An arginine on a strand near the target's C terminus, followed directly by a lysine, an isoleucine and a glutamate, marks the site considered here. The target is bacterial 2-amino-4-hydroxy-6-hydroxymethyldihydropteridine pyrophosphokinase, and the binder is an antibody Fv. All structures and binding changes are computed, not measured.

Target sequence: MKRQVIVAVVYLSIGSNMDDPEGSVAGAIGEILKDEGVELIGQGGYYETEPQGKLDQPWFVNTAVALKVDFSAGAALDKIKEIENKMGRKRSVKWGPRKIDIDIIFYDDLIVDTADLKIPHPLAAERRFVLRPLKDIDPDLTHPQLGKTVSELLNEIPEGRQRMRKIEAP

Starting design: VH: EVQLEQSGAELMKPGASVKISCKATGYDVTDFQMEWIKQRPGHSLEWIGEIDLEEGETYYNEKVKGKVTFTADASSNTAYMQLSSLTSEDSAVYYCARLHSSSGYWGQGTTLTVSS VL: DIELTQSPATLSVTPGDSVSLSCRASQSVVNNFHWYQQKSHESPRLLIKYASKLDSGIPSRFSGSGSGTDFTLSINSVETEDFGVYFCQQLQSSPTTFGGGTKLDIK

Structure prediction before any mutation:
């Protein structure tokens, strides 16, 4: 039986605020690229970003990648969860926070809204740390539900909110 | 290698305006935010603000509101800081810098003396 | 604005002495806290980032510790090249702010 041919573009947001955040984010990309069904076709800049919600925590390092994949959105989620689990375990901290966060932002123009998977990511349009690295990849990338580009969405975030600073790639 | 080269020392009269330049080499000035820092003699460093050319945004310390304007020229790879309505309190060394948690690059400093 | 208070203002030592410089923040800066060295007629030089990580090329006799509000820069066996002024900085909250400095002088 022939495998069905899938060719899709997946946009991921990747972040860390633990230990060596730059190294952790770069390492996560390395783990993602070990999969033979994945081709890196774009990468955003690296940014130091202000924490959201809980202000008494370290700043994050965030980036984004665009991947050409041969698997479904559901398989993408499973693979991401495996990588987060592999990298998020801390032997020195009993039940500490995750070392790495990987979120699916877009999978082509697909709209998915199930208990287990939401694409586009429900908070992406409001988060500078998601939108800014995506703009580096493709400023015309369009949110399939809102009909706005990442540039347009980024411009809608109030000035002085969600501070961030571009840094050199590790 | 990244280098930030600032314009030379300035001697100005009160009430005048001055424009200090910061030429970047080793990278495109539009790729990273540029910070401006003031250091008066016998005082600590004071953040004046930053310019983000890629986003088209400027951020100023509230203490310098209305005193300072940041600009840049991508074709010459140079950032500028203009100070207006100069007073003796503006006499200081001014630095341009790229400040971030991984490493920092600083200009050599520009001495501004405001004297009647 | 977050105020950073450095102590002592001046510290006189003989080469070979070990010293500690203190910086206290008016509110938590978690670990987004950095140390700079400034020698006479030079621009500041980054020494310690994220409270405790040495910047590339900085000698191992320098070390940093602390989190939240209380931070320490330690120099083990001061060398003649270490004399100058040391500043702390926080990048956790805007505007970024610097301490008043500690001058490390030869005794």
């Amino acid at each position: 039986m022939k495998r069905q041919v899938i060719v899709a573009v997946v946009y991921l947001s990747i972040g860390s605020n633990m230990d060596d955040p730059e190294g952790s984010v770069a390492g996560a990309i390395g783990e993602i690229l070990k999969d033979e069904g994945v081709e890196l076709i774009g990468q955003g800049g690296y940014y130091e970003t202000e924490p959201q919600g809980k202000l008494d925590q370290p700043w994050f390092v965030n980036t984004a990648v665009a991947l050409k994949v041969d698997f479904s959105a559901g398989a993408a989620l499973d693979k991401i969860k495996e990588i987060e689990n592999k990298m998020g375990r801390k032997r020195s901290v009993k039940w500490g926070p995750r070392k790495i966060d990987i979120d699916i932002i877009f999978y082509d123009d697909l709209i998915v809204d199930t208990a287990d998977l939401k694409i586009p990511h429900p908070l992406a349009a409001e988060r500078r740390f998601v939108l800014r690295p995506l703009k580096d990849i493709d400023p015309d990338l369009t949110h399939p539900q809102l009909g706005k580009t990442v540039s347009e969405l980024l411009n809608e975030i109030p000035e002085g909110r969600q501070r961030m600073r571009k840094i050199e790639a590790p | 290698e990244v280098q930030l080269e600032q314009s030379g020392a300035e001697l100005m009269k009160p009430g005048a305006s001055v424009k200090i330049s910061c030429k970047a080499t080793g990278y495109d000035v539009t790729d990273f935010q540029m910070e401006w820092i003031k250091q008066r003699p016998g005082h600590s460093l004071e953040w004046i603000g930053e310019i983000d050319l890629e986003e088209g945004e400027t951020y100023y310390n509230e203490k310098v509101k209305g005193k300072v304007t940041f600009t840049a020229d991508a074709s010459s790879n140079t950032a500028y800081m203009q100070l207006s309505s100069l007073t003796s309190e503006d006499s200081a060394v001014y630095y341009c810098a790229r400040l971030h948690s991984s490493s920092g690059y600083w200009g050599q400093g520009t001495t501004l003396t405001v004297s009647s | 604005d977050i105020e950073l208070t450095q102590s002592p203002a001046t510290l006189s030592v003989t080469p070979g002495d070990s010293v500690s410089l203190s910086c206290r923040a008016s509110q938590s800066v978690v670990n987004n806290f950095h140390w700079y060295q400034q020698k006479s007629h030079e621009s500041p030089r980054l020494l310690i980032k994220y409270a405790s990580k040495l910047d590339s090329g900085i000698p191992s006799r320098f070390s940093g510790s602390g989190s939240g509000t209380d931070f320490t820069l330690s120099i083990n066996s001061v060398e003649t090249e270490d004399f100058g002024v040391y500043f702390c900085q926080q990048l956790q909250s805007s505007p970024t702010t610097f301490g008043g400095g500690t001058k490390l002088d030869i005794k």

Numbering is sequential along each chain. Binder residues carry the prefix VH or VL, and unprefixed residues belong to the target. Initially, VH E35 and VH E50 form salt bridges with the arginine, R165, while VH F32 lies against K166, I167 and E168. Each mutant is built on, and compared with, the best design so far, termed the reference.

VH S101E with VL N32L is predicted to hurt binding greatly, and the starting design remains the reference. Beforehand, VH S101 has no persistent contact and VL N32 only grazes W59. The mutant cannot be placed reliably on the target, so contacts do not explain the loss.

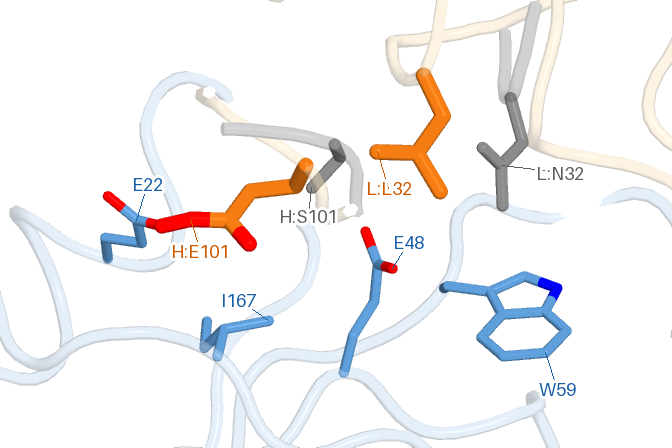
VH S101E and VL N32L are shown with old side chains in gray, new ones in orange, and target E22, E48, W59 and I167 in blue. In every panel, a dashed line is a polar contact in that particular model; only those that persist from model to model count as bonds in the text.

Predicted affinity improves after VH E57I and VH H100N, and both are carried forward. VH I57 rests against E159, replacing a close approach of two negative charges. VH N100 hydrogen-bonds to the K166 backbone and contacts I167, where histidine made only glancing contact. Relieved repulsion and the new bond may both contribute.

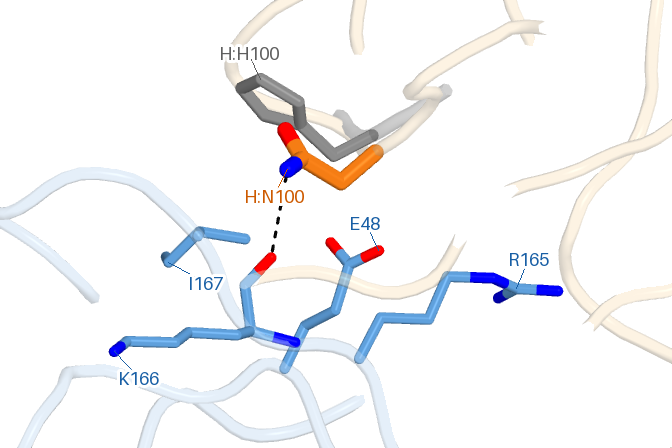
VH H100N is shown with target E48, R165, K166 and I167.

Relative to the reference, the mutant carrying VH F32I, VH E55D and VL N32Q shows a loss of computed affinity and is discarded. VH I32 gives up the ring's packing along K166 to E168, and the shorter VH D55 lacks the salt bridges to R132 and K135. VL Q32 gains contact with W59 and a hydrogen bond to R165, apparently too little to compensate.

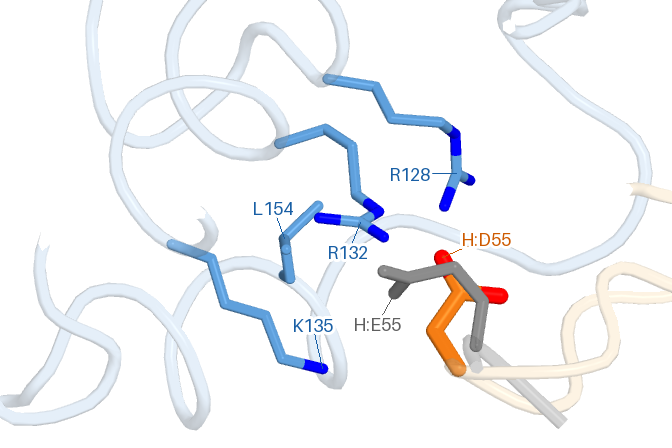
VH E55D is shown with target R128, R132, K135 and L154.

Combining VH F32I, VH R98D and VH S102I produces much looser modelled binding, and the reference stands. No reliable pose emerges. Plausible causes are removal of the aromatic ring and charge reversal at VH R98, which normally pairs with E168; VH S102 has little contact to lose.

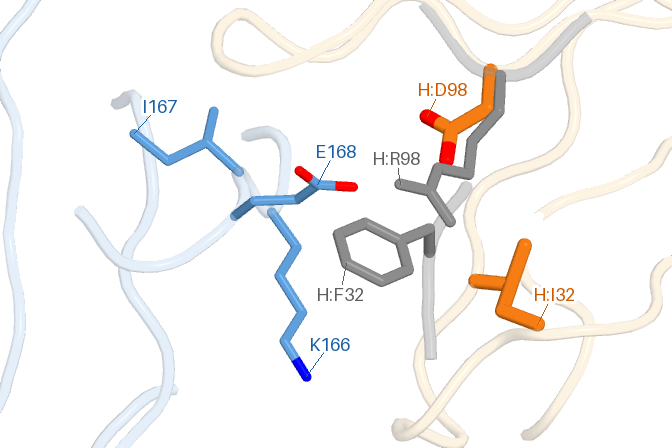
VH F32I and VH R98D are laid onto the reference pose beside target K166, I167 and E168.

According to the prediction, the mutant with VH D31H, VH E54T, VH S103D and VL Q92T binds far worse, and it is dropped. The replaced VH residues are marginal contacts, whereas VL Q92 hydrogen-bonds to the backbone of L55 and Q57. Threonine may be too short to do so, but without a dependable pose the cause is unresolved.

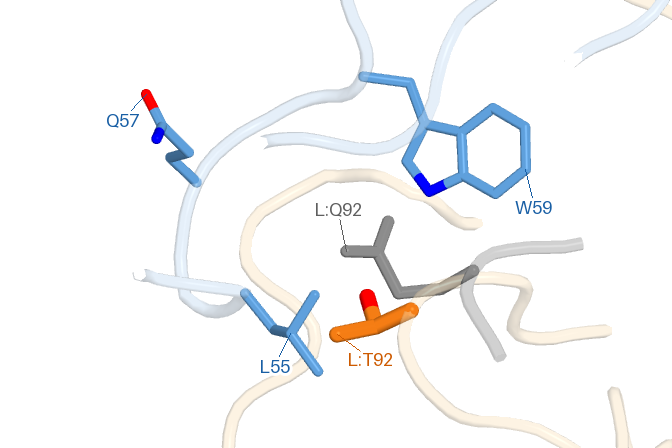
VL Q92T is shown with target L55, Q57 and W59.

VH E50D with VL N32I is expected to hurt binding and is not retained. VH D50 keeps its charge but loses the salt bridge to R165, suggesting that glutamate's extra reach matters. VL I32 gains packing against W59, while VL Q92 loses its bond to the Q57 backbone.

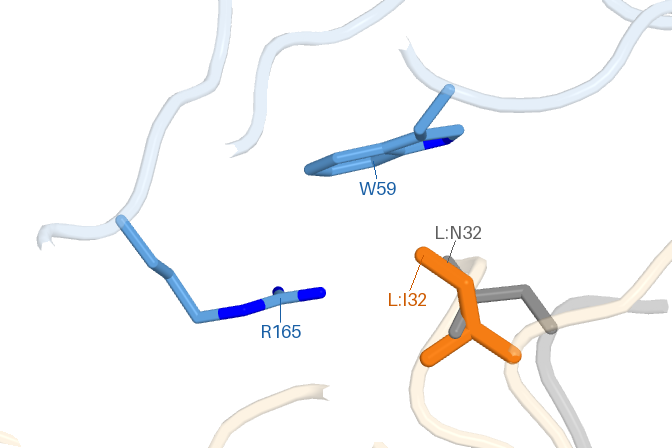
VL N32I is shown with target W59 and R165.

Computed affinity is reduced after VH N100D and VL N32M, leaving the reference unchanged. Aspartate lacks the amide that donates a hydrogen bond to the K166 backbone, and it brings negative charge close to E168. These costs probably outweigh the new packing of VL M32 against P58 and W59.

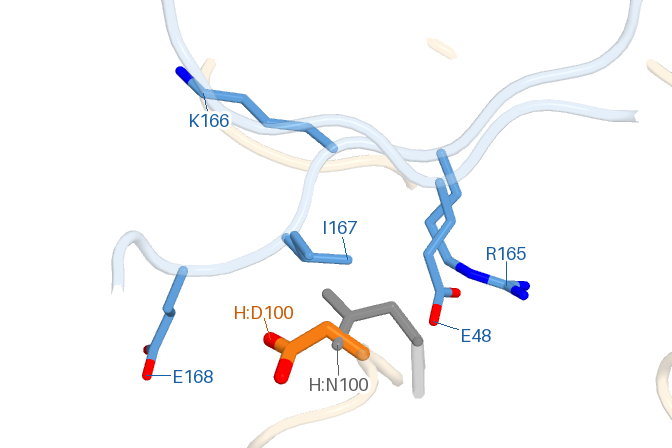
VH N100D is shown with target K166, I167 and E168.

Against the reference, the mutant carrying VH N100W, VH S101Y and VH S102N loses predicted affinity and is set aside. VH W100 lies against E48, VH Y101 meets R165 and I167, and VH N102 takes over the bond to the K166 backbone. The hydrogen bonds from VH S101 to E48 and from VH Q33 to K166 disappear, and the added bulk seems a poor exchange.

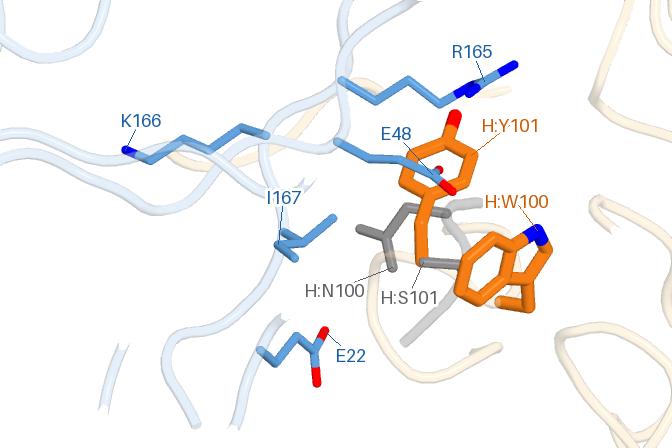
VH S101Y and VH N100W are shown with target E48, R165, K166 and I167.

VH S101R alone produces tighter modelled binding and enters the reference. Serine's side-chain hydrogen bond to E48 goes, but the bond from its backbone stays. Arginine adds a salt bridge to E22 and packs along E22, E48, V61 and I167. A long aliphatic stem with a positive tip appears well suited to this mixed nonpolar and acidic surface.

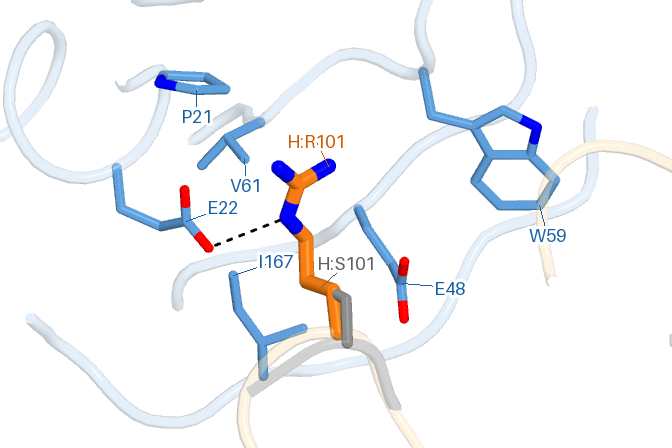
VH S101R is shown with target E22, E48, V61 and I167.

The mutant with VH F32L and VH R101V is predicted to bind far worse than the reference and is rejected. Its placement on the target is uncertain. Valine cannot reproduce the salt bridge to E22, and leucine lacks the flat ring that covers K166 to E168, so either substitution could be responsible.

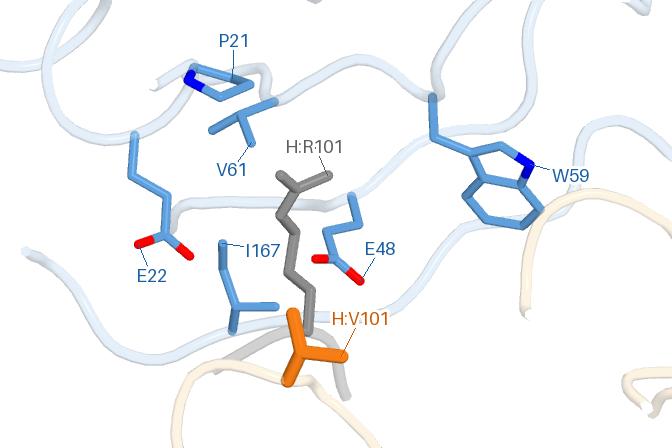
VH R101V is shown with target E22, E48, V61 and I167.

Together, VH D31E, VH S102L and VL V30F are predicted to help binding, and all are kept. VH L102 sits against E22, I167 and E168, which serine scarcely reached, although VH R101 loses its packing with E22. VL F30 meets D56, Q57 and P58 as valine did, and VH E31 still only brushes K166. Fuller surface coverage is a plausible explanation, but no substitution is isolated.

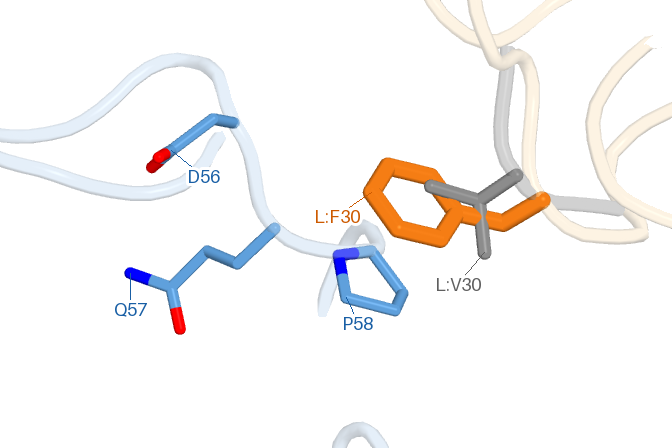
VL V30F is shown with target D56, Q57 and P58.

Modelled affinity improves after VH F32Y, VH Q33N, VL Q92Y and VL S94I, and this mutant becomes the reference. VH Y32 retains contact with K166 and I167 but not E168. VH N33 stays against R165 and bonds to the backbone of M164 instead of K166. VL Y92 preserves the hydrogen bonds to Q57 and W59, bonds to the L55 backbone and adds packing against W59. VL I94 trades a hydrogen bond to R163 for packing against it. Elsewhere, VH E31 gains a salt bridge to K166, VH E50 recovers its original one to R165, and VL L91 meets R165. The benefit may be shared among these changes.

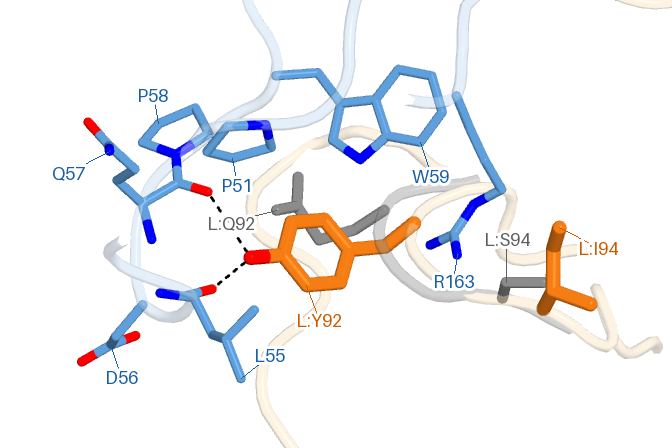
VL Q92Y and VL S94I are shown with target L55, Q57, W59 and R163.

Compared with the reference, the mutant carrying only VH N100Q shows a large loss of predicted affinity and is discarded. Asparagine hydrogen-bonds to E168 and the K166 backbone while lying against R165 and I167; glutamine merely rests on E168. The neighbouring VH L102 also loses I167. An extra methylene apparently displaces the amide and disturbs the loop, which new salt bridges to E48 and R132 do not offset.

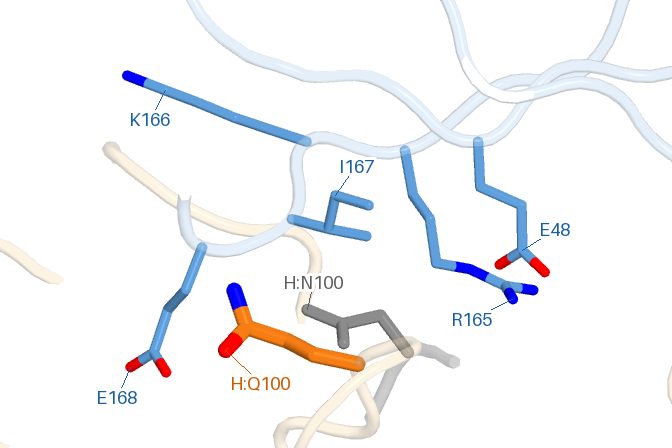
VH N100Q is shown with target R165, K166, I167 and E168.

Introducing VH N33R, VH T58S and VL F30Y produces much looser computed binding, so none is kept. VH R33 loses the bond to M164 and places positive charge beside R165, and the salt bridges from VH E50 to R165 and VH E55 to K135 vanish. Repulsion probably dominates, despite new hydrogen bonds from VL Y30 to D56 and Q57. VH 58 has little contact in either form.

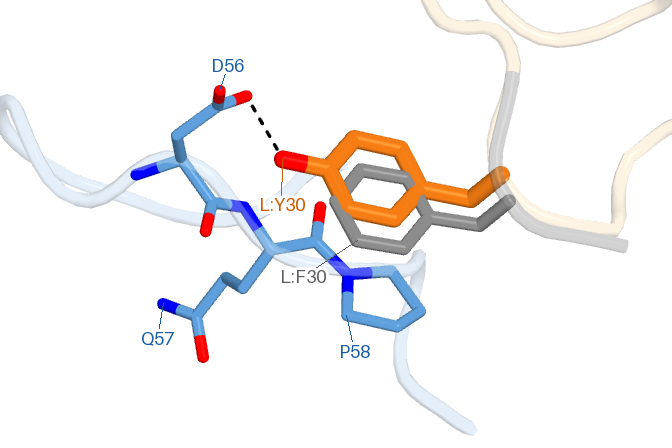
VL F30Y is shown with target D56, Q57 and P58.

According to the prediction, the mutant with VH Y32D and VL Y92F binds far worse, and the reference is retained. VH D32 only skims K166, forfeiting the ring's packing there and on I167. VL F92 keeps its contacts with W59 but, lacking the hydroxyl, no longer bonds to the backbone of L55 and Q57. Both losses may contribute.

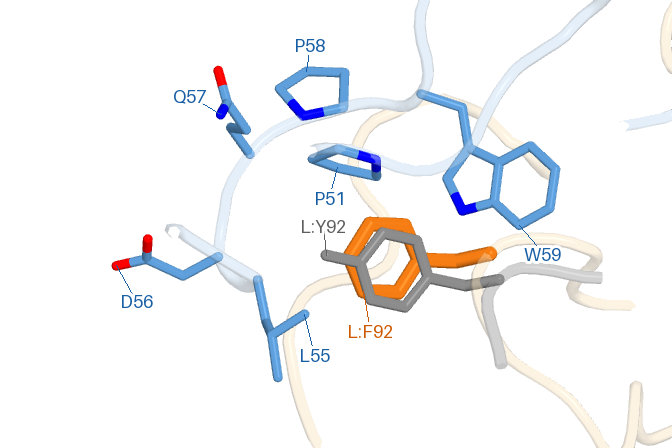
VL Y92F is shown with target L55, Q57 and W59.

The best design overall carries VH D31E, F32Y, Q33N, E57I, H100N, S101R and S102L, together with VL V30F, Q92Y and S94I. It is predicted to bind far better than the starting design, with a confidently modelled interface.

Final design: VH: EVQLEQSGAELMKPGASVKISCKATGYDVTEYNMEWIKQRPGHSLEWIGEIDLEEGITYYNEKVKGKVTFTADASSNTAYMQLSSLTSEDSAVYYCARLNRLSGYWGQGTTLTVSS VL: DIELTQSPATLSVTPGDSVSLSCRASQSVFNNFHWYQQKSHESPRLLIKYASKLDSGIPSRFSGSGSGTDFTLSINSVETEDFGVYFCQQLYSIPTTFGGGTKLDIK

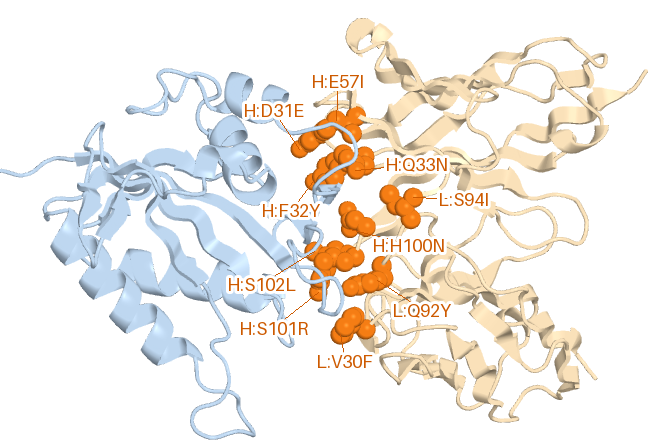
The final complex is shown with the target in pale blue, the binder in pale orange, and side chains that differ from the start as orange spheres.

The predictions favor a binder that follows the target from M164 to E168 with short amides and close packing: asparagine at VH 33 and VH 100 for backbone hydrogen bonds, an aromatic ring at VH 32, and leucine at VH 102. Around these, they favor complementary charge, with arginine at VH 101 for E22 and at VH 98 for E168, and glutamate at VH 31, VH 50 and VH 55 for K166, R165 and the R132/K135 pair, respectively. Tyrosine at VL 92 offers the L55 to W59 loop both a ring and a hydroxyl, while nonpolar side chains at VH 57, VL 30 and VL 94 supply further packing.

The predictions disfavor like charges beside R165, E159 or E168, shortened salt-bridging glutamates, non-aromatic residues at VH 32, and even a conservative lengthening of VH N100. No mutant that replaces VL N32 improves on its reference. Only the preferences at VH 100 and VH 101 rest on single substitutions; the others are inferred from combined mutants and their contacts.